The target is a NUDIX hydrolase from Paenibacillus, or possibly one domain of it. The site comprises a loop, the acidic start of the helix that follows it, and neighbouring strands.

Target sequence: MKHMLASGLVIRDGRFLMVKQNKHGRIFWNFPGGHIEQGEIPEEACIREIEEETGYRVSIEECVSASPGKHVFIARIISGNMKLEDKLLDIAWVSESEEEKWDNKTLEILEKYKAFMDNRNEQ

Starting nanobody (VHH) sequence: QVQLQESGGGLVQPGGSLRLSCAASGSDIPFFVMGWYRQAPGKQRELVAAISQFRSTAYADSVKGRFTISRDNAKNTVYLQMNSLKPEDTAVYYCTASRLGSKNRYWGQGTQVTVSS

A model of the two together, with the target as the first chain:
């Protein structure tokens, strides 16, 4: 199934770990993640993709969103060092104020994260 | 140490249903990825279904739409509801538990499921 994706929100000091990609000449920033492989639960895909793309091993802390085509998790670094995968252009800790690094898709995820955090704090 | 005990296997006709249960004992069971593997005679053991602590699921393509995995963390029990059973589902079914990201998996002793006329 070609549209099953898992992405991880790794947050430190109010900033999000993001990677810069080039997809057929289109350059953009995104959260680390990728396709869920056959036999893999979404959390496993998220952990694997974050390590492959960023060099960090993570644990999954929360599930922010779980739609049929996309899972979004909050992940926490447990070990490793920042190491950019060869096919990626850049890696950075990105703040909300760096408007040029966000697009409609990542802003939608950011909004889901904020809504999730608002609900958790009201409990 | 985690120990797993399967139950609910048996003989069923094609098109029938069975519900497997796996009682787990040990520390921190709610944080484990729980799952079911199966092994038919002469074949390799294959993943059937898995469920995470957040209830994310994975299924083998051969069982999607027919099998449902679920968990009851208050009872440290995972279930596999098997509907529309086919002769190809005949196998020993094993309950498994692992920490997310761990290479090590705990295994139960298995329960036989036989689908035959």
């Amino acid at each position: 199934m070609k549209h099953m994706l898992a992405s991880g929100l790794v947050i430190r000091d109010g900033r999000f770990l993001m990677v810069k990609q080039n997809k057929h000449g289109r350059i953009f920033w995104n959260f680390p993640g990728g396709h869920i492989e056959q036999g893999e639960i979404p959390e496993e895909a998220c952990i694997r993709e974050i390590e492959e793309e960023t060099g960090y091993r993570v644990s999954i802390e929360e599930c922010v969103s779980a739609s049929p085509g996309k899972h979004v998790f909050i992940a926490r670094i447990i070990s490793g060092n920042m190491k950019l995968e060869d096919k990626l252009l850049d890696i950075a800790w990105v703040s909300e104020s760096e408007e040029e690094k966000w697009d409609n898709k990542t802003l939608e995820i950011l909004e889901k994260y904020k809504a999730f955090m608002d609900n958790r704090n009201e409990q | 140490q985690v120990q797993l005990q399967e139950s609910g296997g048996g003989l069923v006709q094609p098109g029938g249903s069975l519900r497997l249960s796996c009682a787990a004992s040990g520390s921190d069971i709610p944080f484990f990825v729980m799952g079911w593997y199966r092994q038919a005679p002469g074949k390799q053991r294959e993943l059937v279904a898995a469920i995470s602590q957040f209830r994310s699921t994975a299924y083998a393509d051969s069982v999607k739409g027919r099998f449902t995995i679920s968990r009851d963390n208050a009872k440290n029990t995972v279930y596999l509801q098997m509907n529309s059973l086919k002769p190809e589902d005949t196998a020993v079914y094993y309950c498994t538990a692992s920490r997310l990201g761990s290479k090590n998996r705990y295994w139960g002793q298995g329960t036989q499921v036989t689908v035959s006329s």

Residues are numbered sequentially along each chain, not by an antibody scheme. All structures and binding effects described here are computed, and none has been measured.

At the start, the binder's CDR2 places Ser52, Phe54 and Ser56 around target Glu43, which Leu100 of CDR3 also touches. Binder Val33 (CDR1) and Ala58 (CDR2) rest on target Ile41, and framework Leu47 on target Gly39. Each trial makes one change to the working design, the best so far, and is judged against it. Changed residues are always the binder's, and the residues they contact are the target's.

Trial 1 puts asparagine in place of Ser56, which packs on Pro42 and hydrogen bonds to Glu43. The change is predicted to improve binding and enters the working design. Asn56 keeps these contacts, packs on Glu43 and adds a hydrogen bond to His71, although binder Phe54 loses touch with Glu61. The longer amide probably helps by bridging helix and strand.

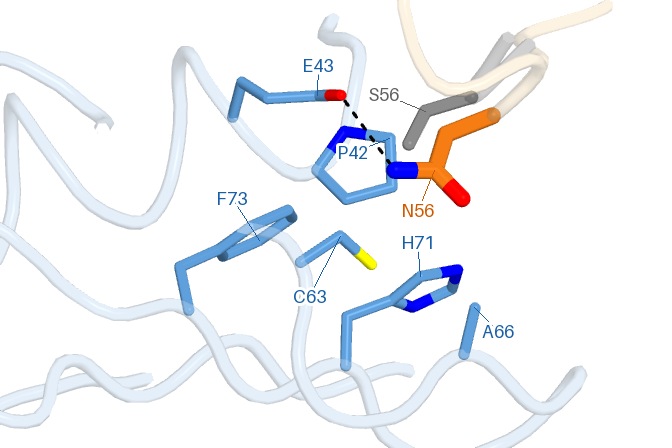
Asparagine (new side chain, orange) in place of Ser56 (old, gray), with target residues including Pro42, Glu43 and His71 in blue. Here and below, any dashes link polar atoms that lie close in one sampled model; some don't hold up in repeat predictions, and the text doesn't count them.

Trial 2 tests asparagine in place of Ser52, a hydrogen bond partner of Glu43. This variant underperforms in silico. The nanobody adopts a different pose, with Asn52 against Leu107, perhaps because the original position has too little room for an amide.

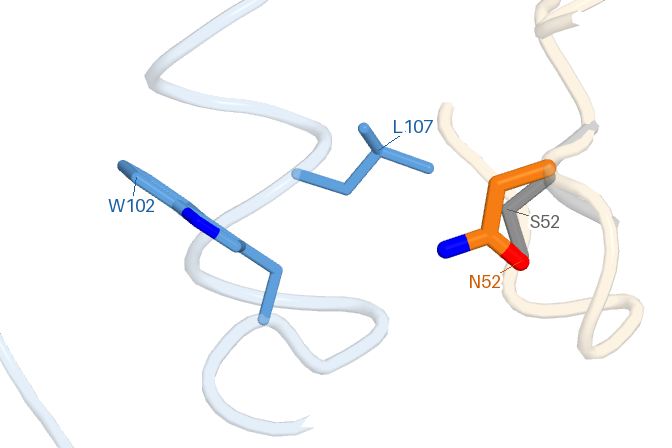
Asparagine in place of Ser52 near target Trp102 and Leu107, with the old binder laid onto the new pose.

Trial 3 introduces methionine in place of Phe54, which lies against Glu43, Ile60, Glu62 and Cys63. Binding is predicted to be severely impaired, and no reliable pose emerges. Methionine is hydrophobic too, but its flexible chain may be a poor substitute for a flat ring.

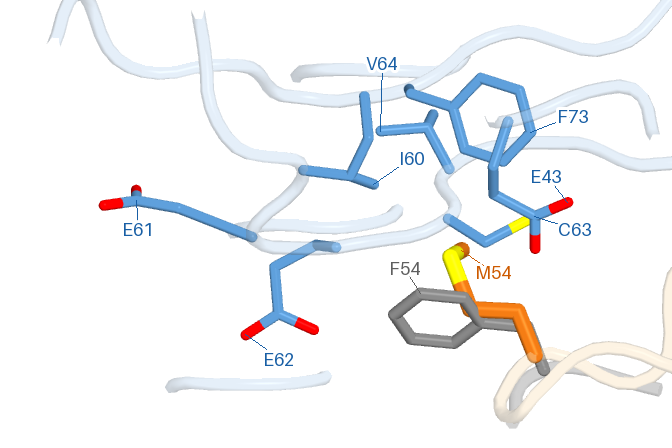
Methionine in place of Phe54, laid onto the earlier pose beside target Glu43 and Ile60 to Val64.

Trial 4 has glutamine in place of Phe54, on the same patch of helix and strand. The change is expected to reduce affinity sharply. The binder's placement becomes uncertain, plausibly because a polar, flexible side chain cannot reproduce the ring's packing.

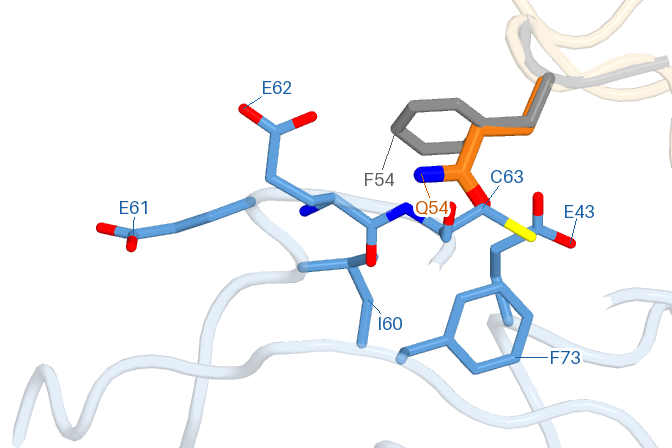
Glutamine in place of Phe54, laid onto the earlier pose beside target Glu43, Ile60 to Cys63 and Phe73.

Trial 5 uses glycine in place of Asn56, which touches Pro42 and hydrogen bonds to Glu43 and His71. It is predicted to destabilize the complex greatly, leaving no dependable pose. Glycine has no side chain to make those bonds and may also loosen CDR2.

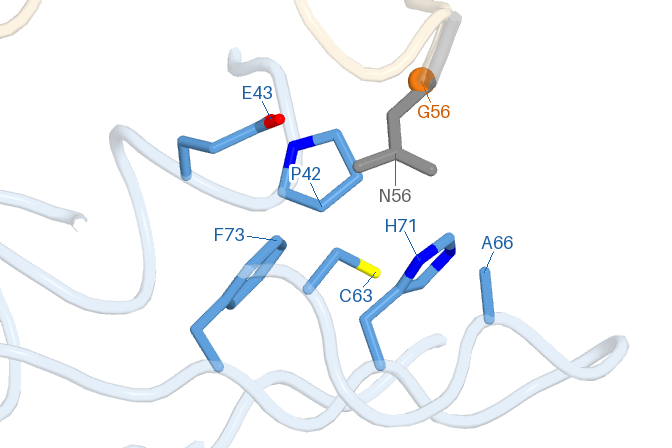
Glycine in place of Asn56, with target Pro42, Glu43 and His71.

Trial 6 sets tyrosine in place of Asn56, again at the link between Glu43 and His71. The variant underperforms by a wide margin in silico and cannot be placed with confidence. A long aromatic side chain probably cannot mimic the compact amide's hydrogen bonding.

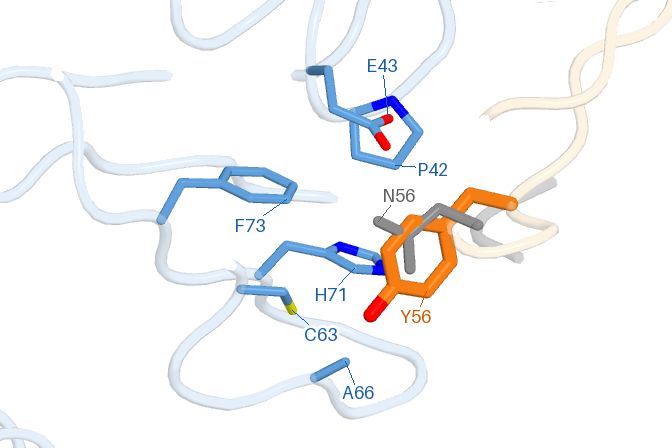
Tyrosine in place of Asn56, with target Pro42, Glu43, His71 and Phe73.

Trial 7 places glutamine at the position of Ala58, whose methyl group rests on Ile41. A large drop in affinity is expected. No well-defined complex results, which suggests that the target comes too close here for a longer, polar side chain.

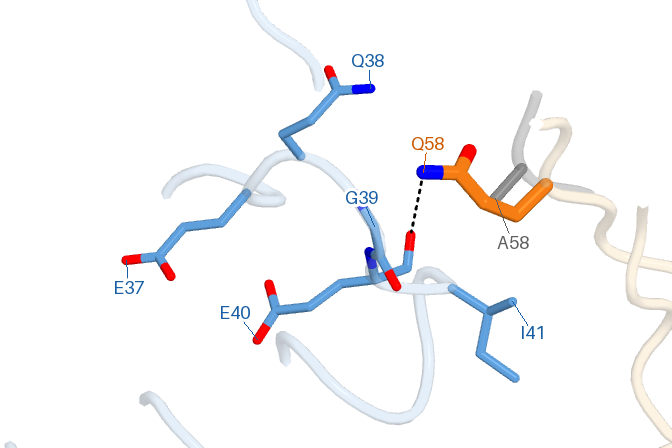
Glutamine in place of Ala58, with target Glu37 to Ile41.

Trial 8 tries isoleucine in place of Ala50, a CDR2 residue that only grazes Ile41. This is predicted to impair binding heavily, and the pose is unresolved. The apparent gap may be too small for a branched side chain.

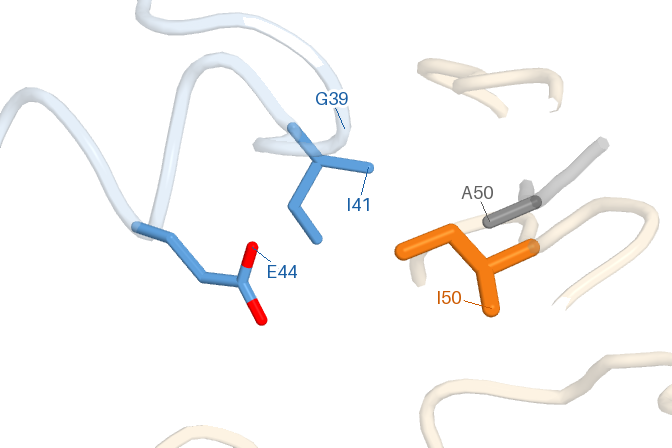
Isoleucine in place of Ala50, with target Gly39, Ile41 and Glu44.

Trial 9 puts phenylalanine in place of Leu100, which nestles against Glu43, Ile47 and Ile60. The complex is predicted to be strongly destabilized, with no trustworthy binding mode. Both residues are hydrophobic, so the likely problem is the ring's size and shape.

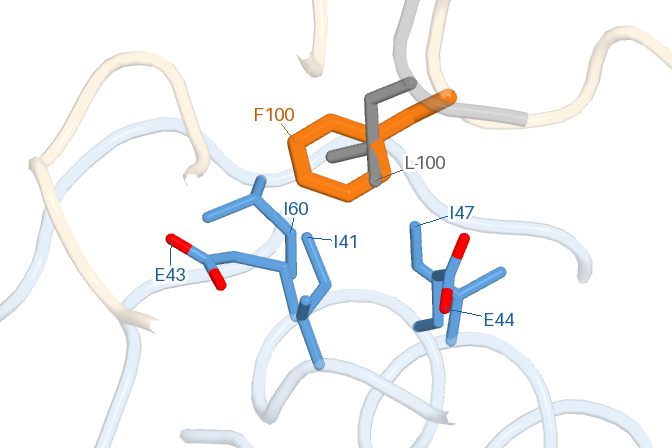
Phenylalanine in place of Leu100, with target Glu43, Ile47 and Ile60.

Trial 10 examines tyrosine in place of Ser52, whose hydroxyl bonds to Glu43. In silico, it underperforms badly. No convincing pose is found, and although tyrosine also carries a hydroxyl, its ring probably crowds the helix.

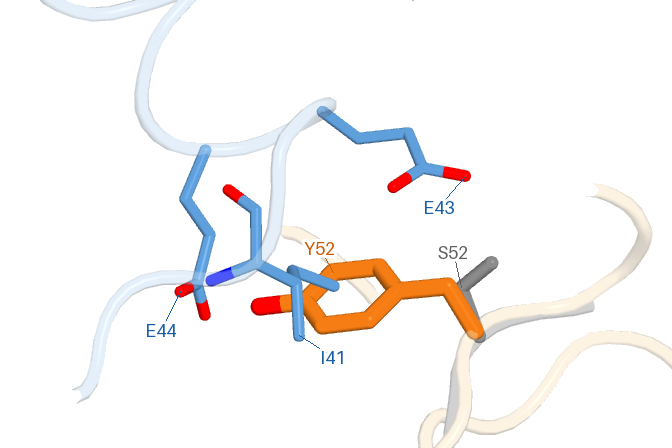
Tyrosine in place of Ser52, laid onto the earlier pose beside target Ile41, Glu43 and Glu44.

Trial 11 introduces arginine in place of Ser98, a CDR3 residue with no consistent target contact. The change is expected to enhance affinity greatly and joins Asn56 in the working design. Arg98 forms a salt bridge with Glu44. Its length and positive charge appear to let it reach a carboxylate that serine leaves unused.

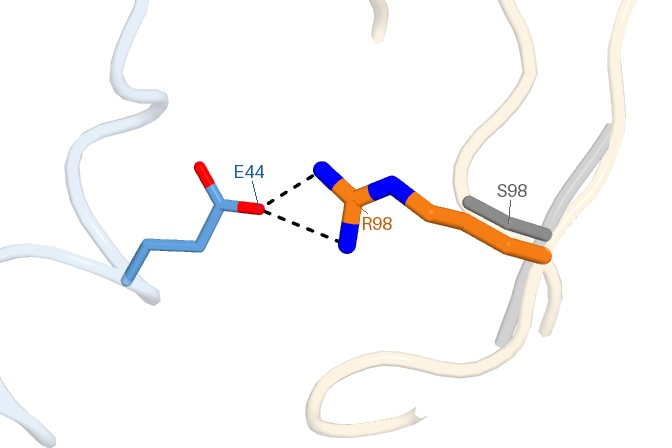
Arginine in place of Ser98, with target Glu44.

Trial 12 tests asparagine in place of Gly101, also in CDR3 and also without a lasting contact. It is predicted to stabilize the complex and is carried forward. Asn101 hydrogen bonds to the backbone of Val58 and packs on Ser59, while binder Ala58 gains contact with Glu40. The amide probably helps by tying CDR3 to an exposed strand backbone.

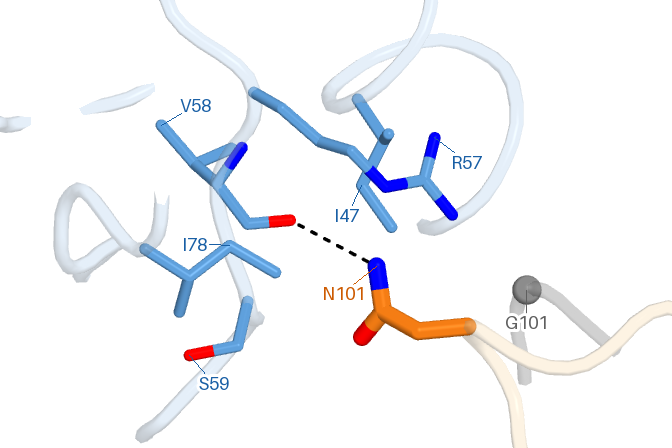
Asparagine in place of Gly101, with target Arg57, Val58 and Ser59.

Trial 13 has phenylalanine in place of Ser52, which still bonds to Glu43. Affinity is expected to fall steeply, and the model settles on no clear pose. As with tyrosine, bulk is the likely cause.

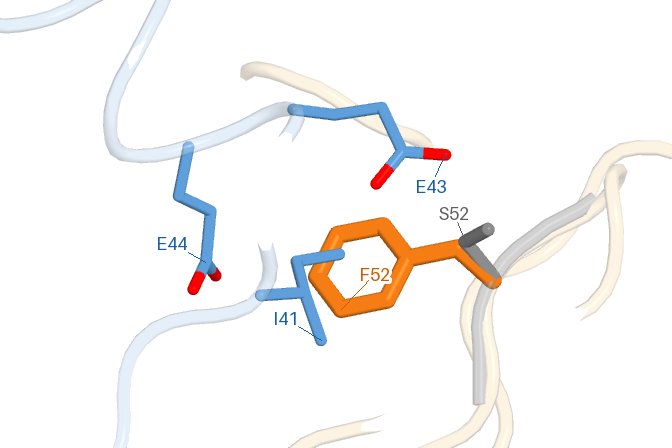
Phenylalanine in place of Ser52, laid onto the earlier pose beside target Ile41, Glu43 and Glu44.

Trial 14 uses leucine in place of Phe54, now packed on Glu43, Glu62 and Cys63. Leucine is predicted to impair binding substantially. It touches Glu43 and Phe73 but leaves Glu62 and Cys63. Binder Ala58 also loses Gly39 and Glu40, and binder Asn101 loses Ser59, so the ring may help seat the whole interface.

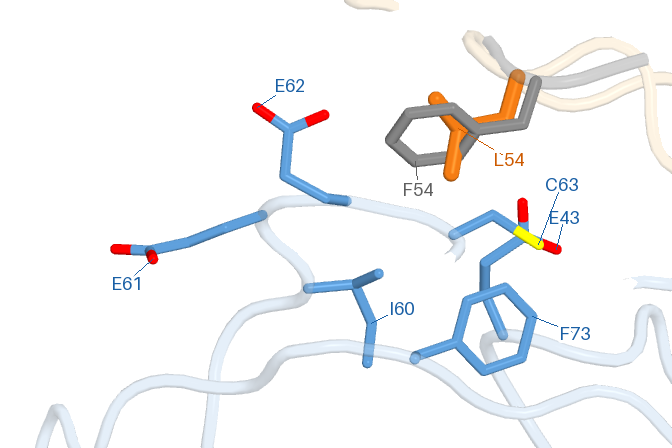
Leucine in place of Phe54, with target Glu43, Glu62, Cys63 and Phe73.

Trial 15 sets glycine in place of Ser52, removing the hydroxyl that meets Glu43. Predicted binding is essentially unchanged, and the working design keeps serine. Gly52 only brushes Ile41 and Glu43, which suggests that smallness matters more here than the hydrogen bond.

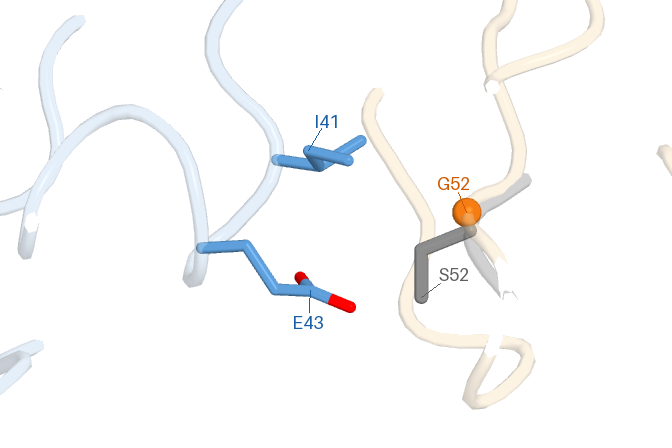
Glycine in place of Ser52, with target Ile41 and Glu43.

Trial 16 tries asparagine in place of Phe54, the ring against Glu43, Glu62 and Cys63. The change is expected to reduce affinity. The binder shifts to another pose, where Asn54 makes only glancing contact with Glu99. A short polar group seemingly cannot hold the original patch.

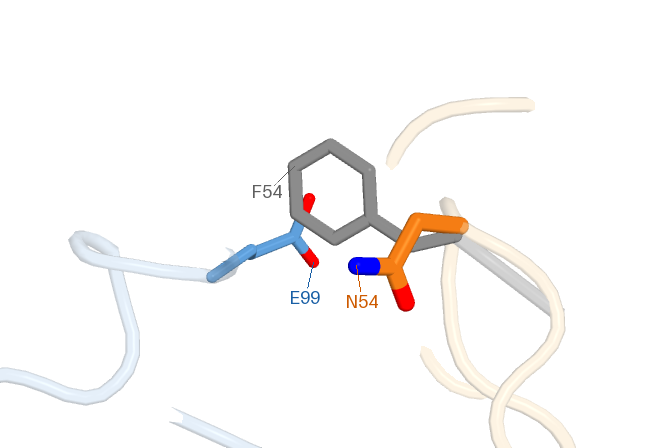
Asparagine in place of Phe54 near target Glu99, with the old binder laid onto the new pose.

Trial 17 returns to tyrosine in place of Asn56, the partner of Pro42, Glu43 and His71, now with Arg98 and Asn101 present. The variant greatly underperforms in silico. Tyr56 packs on Pro42, Cys63, Ala66, His71 and Phe73 but makes neither of asparagine's hydrogen bonds. Broader packing apparently does not compensate for their loss.

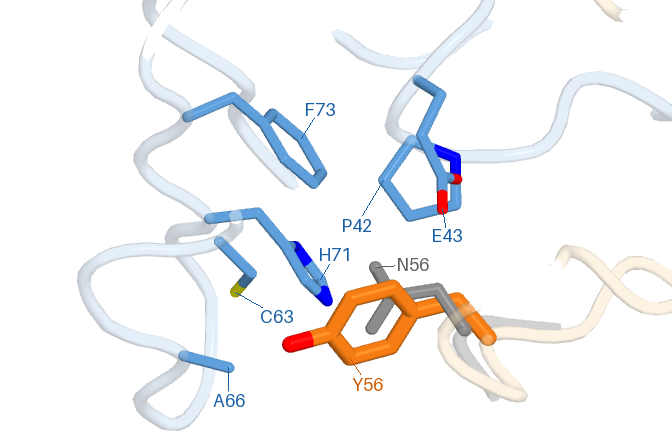
Tyrosine in place of Asn56, with target Pro42, Glu43, Cys63, Ala66, His71 and Phe73.

Trial 18 puts isoleucine in place of Ser52, the small polar neighbour of Glu43. Marked destabilization of the complex is predicted, and the pose is indeterminate. Isoleucine, like the other larger residues tried here, probably does not fit.

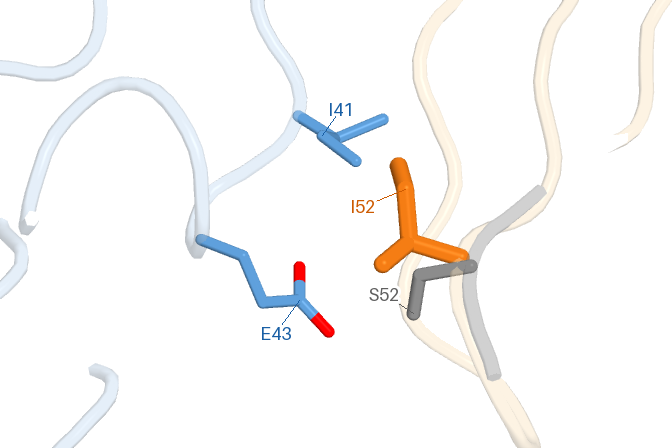
Isoleucine in place of Ser52, laid onto the earlier pose beside target Ile41 and Glu43.

The best design overall is that of trial 12, carrying Asn56, Arg98 and Asn101. It far outperforms the starting nanobody in silico, and its interface is modelled with confidence. Binder Tyr59, through a backbone hydrogen bond, and framework Asp61 also contact target Gln38.

Final sequence: QVQLQESGGGLVQPGGSLRLSCAASGSDIPFFVMGWYRQAPGKQRELVAAISQFRNTAYADSVKGRFTISRDNAKNTVYLQMNSLKPEDTAVYYCTARRLNSKNRYWGQGTQVTVSS

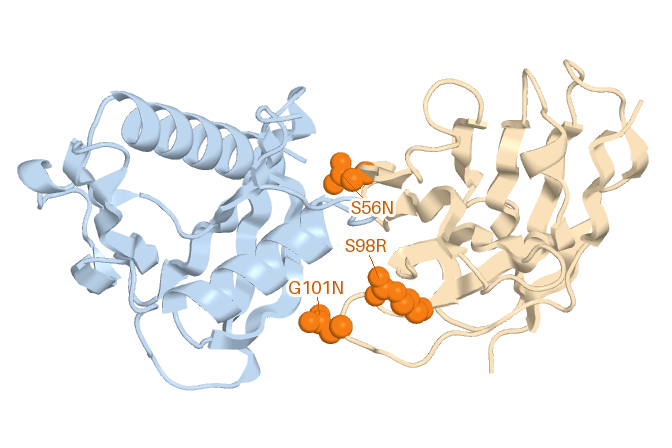
The final complex, with the target in pale blue, the binder in pale orange and side chains that differ from the start as orange spheres.

The predictions favor a binder that surrounds target Glu43 with closely fitted side chains and adds polar contacts nearby. On the binder, this means phenylalanine at 54 against target Glu62 and Cys63, leucine at 100 against target Ile47 and Ile60, and asparagine at 56 to bridge target Glu43 and His71. In CDR3, arginine at 98 pairs with target Glu44 and gives the largest predicted gain, while asparagine at 101 bonds to the backbone of target Val58. Small residues suit the positions near target Ile41 and Glu43: alanine at 50 and 58, and serine or glycine at 52. The predictions argue against enlarging those small residues, replacing the ring at 54 with an aliphatic or amide side chain, putting glycine or tyrosine at 56, and putting phenylalanine at 100.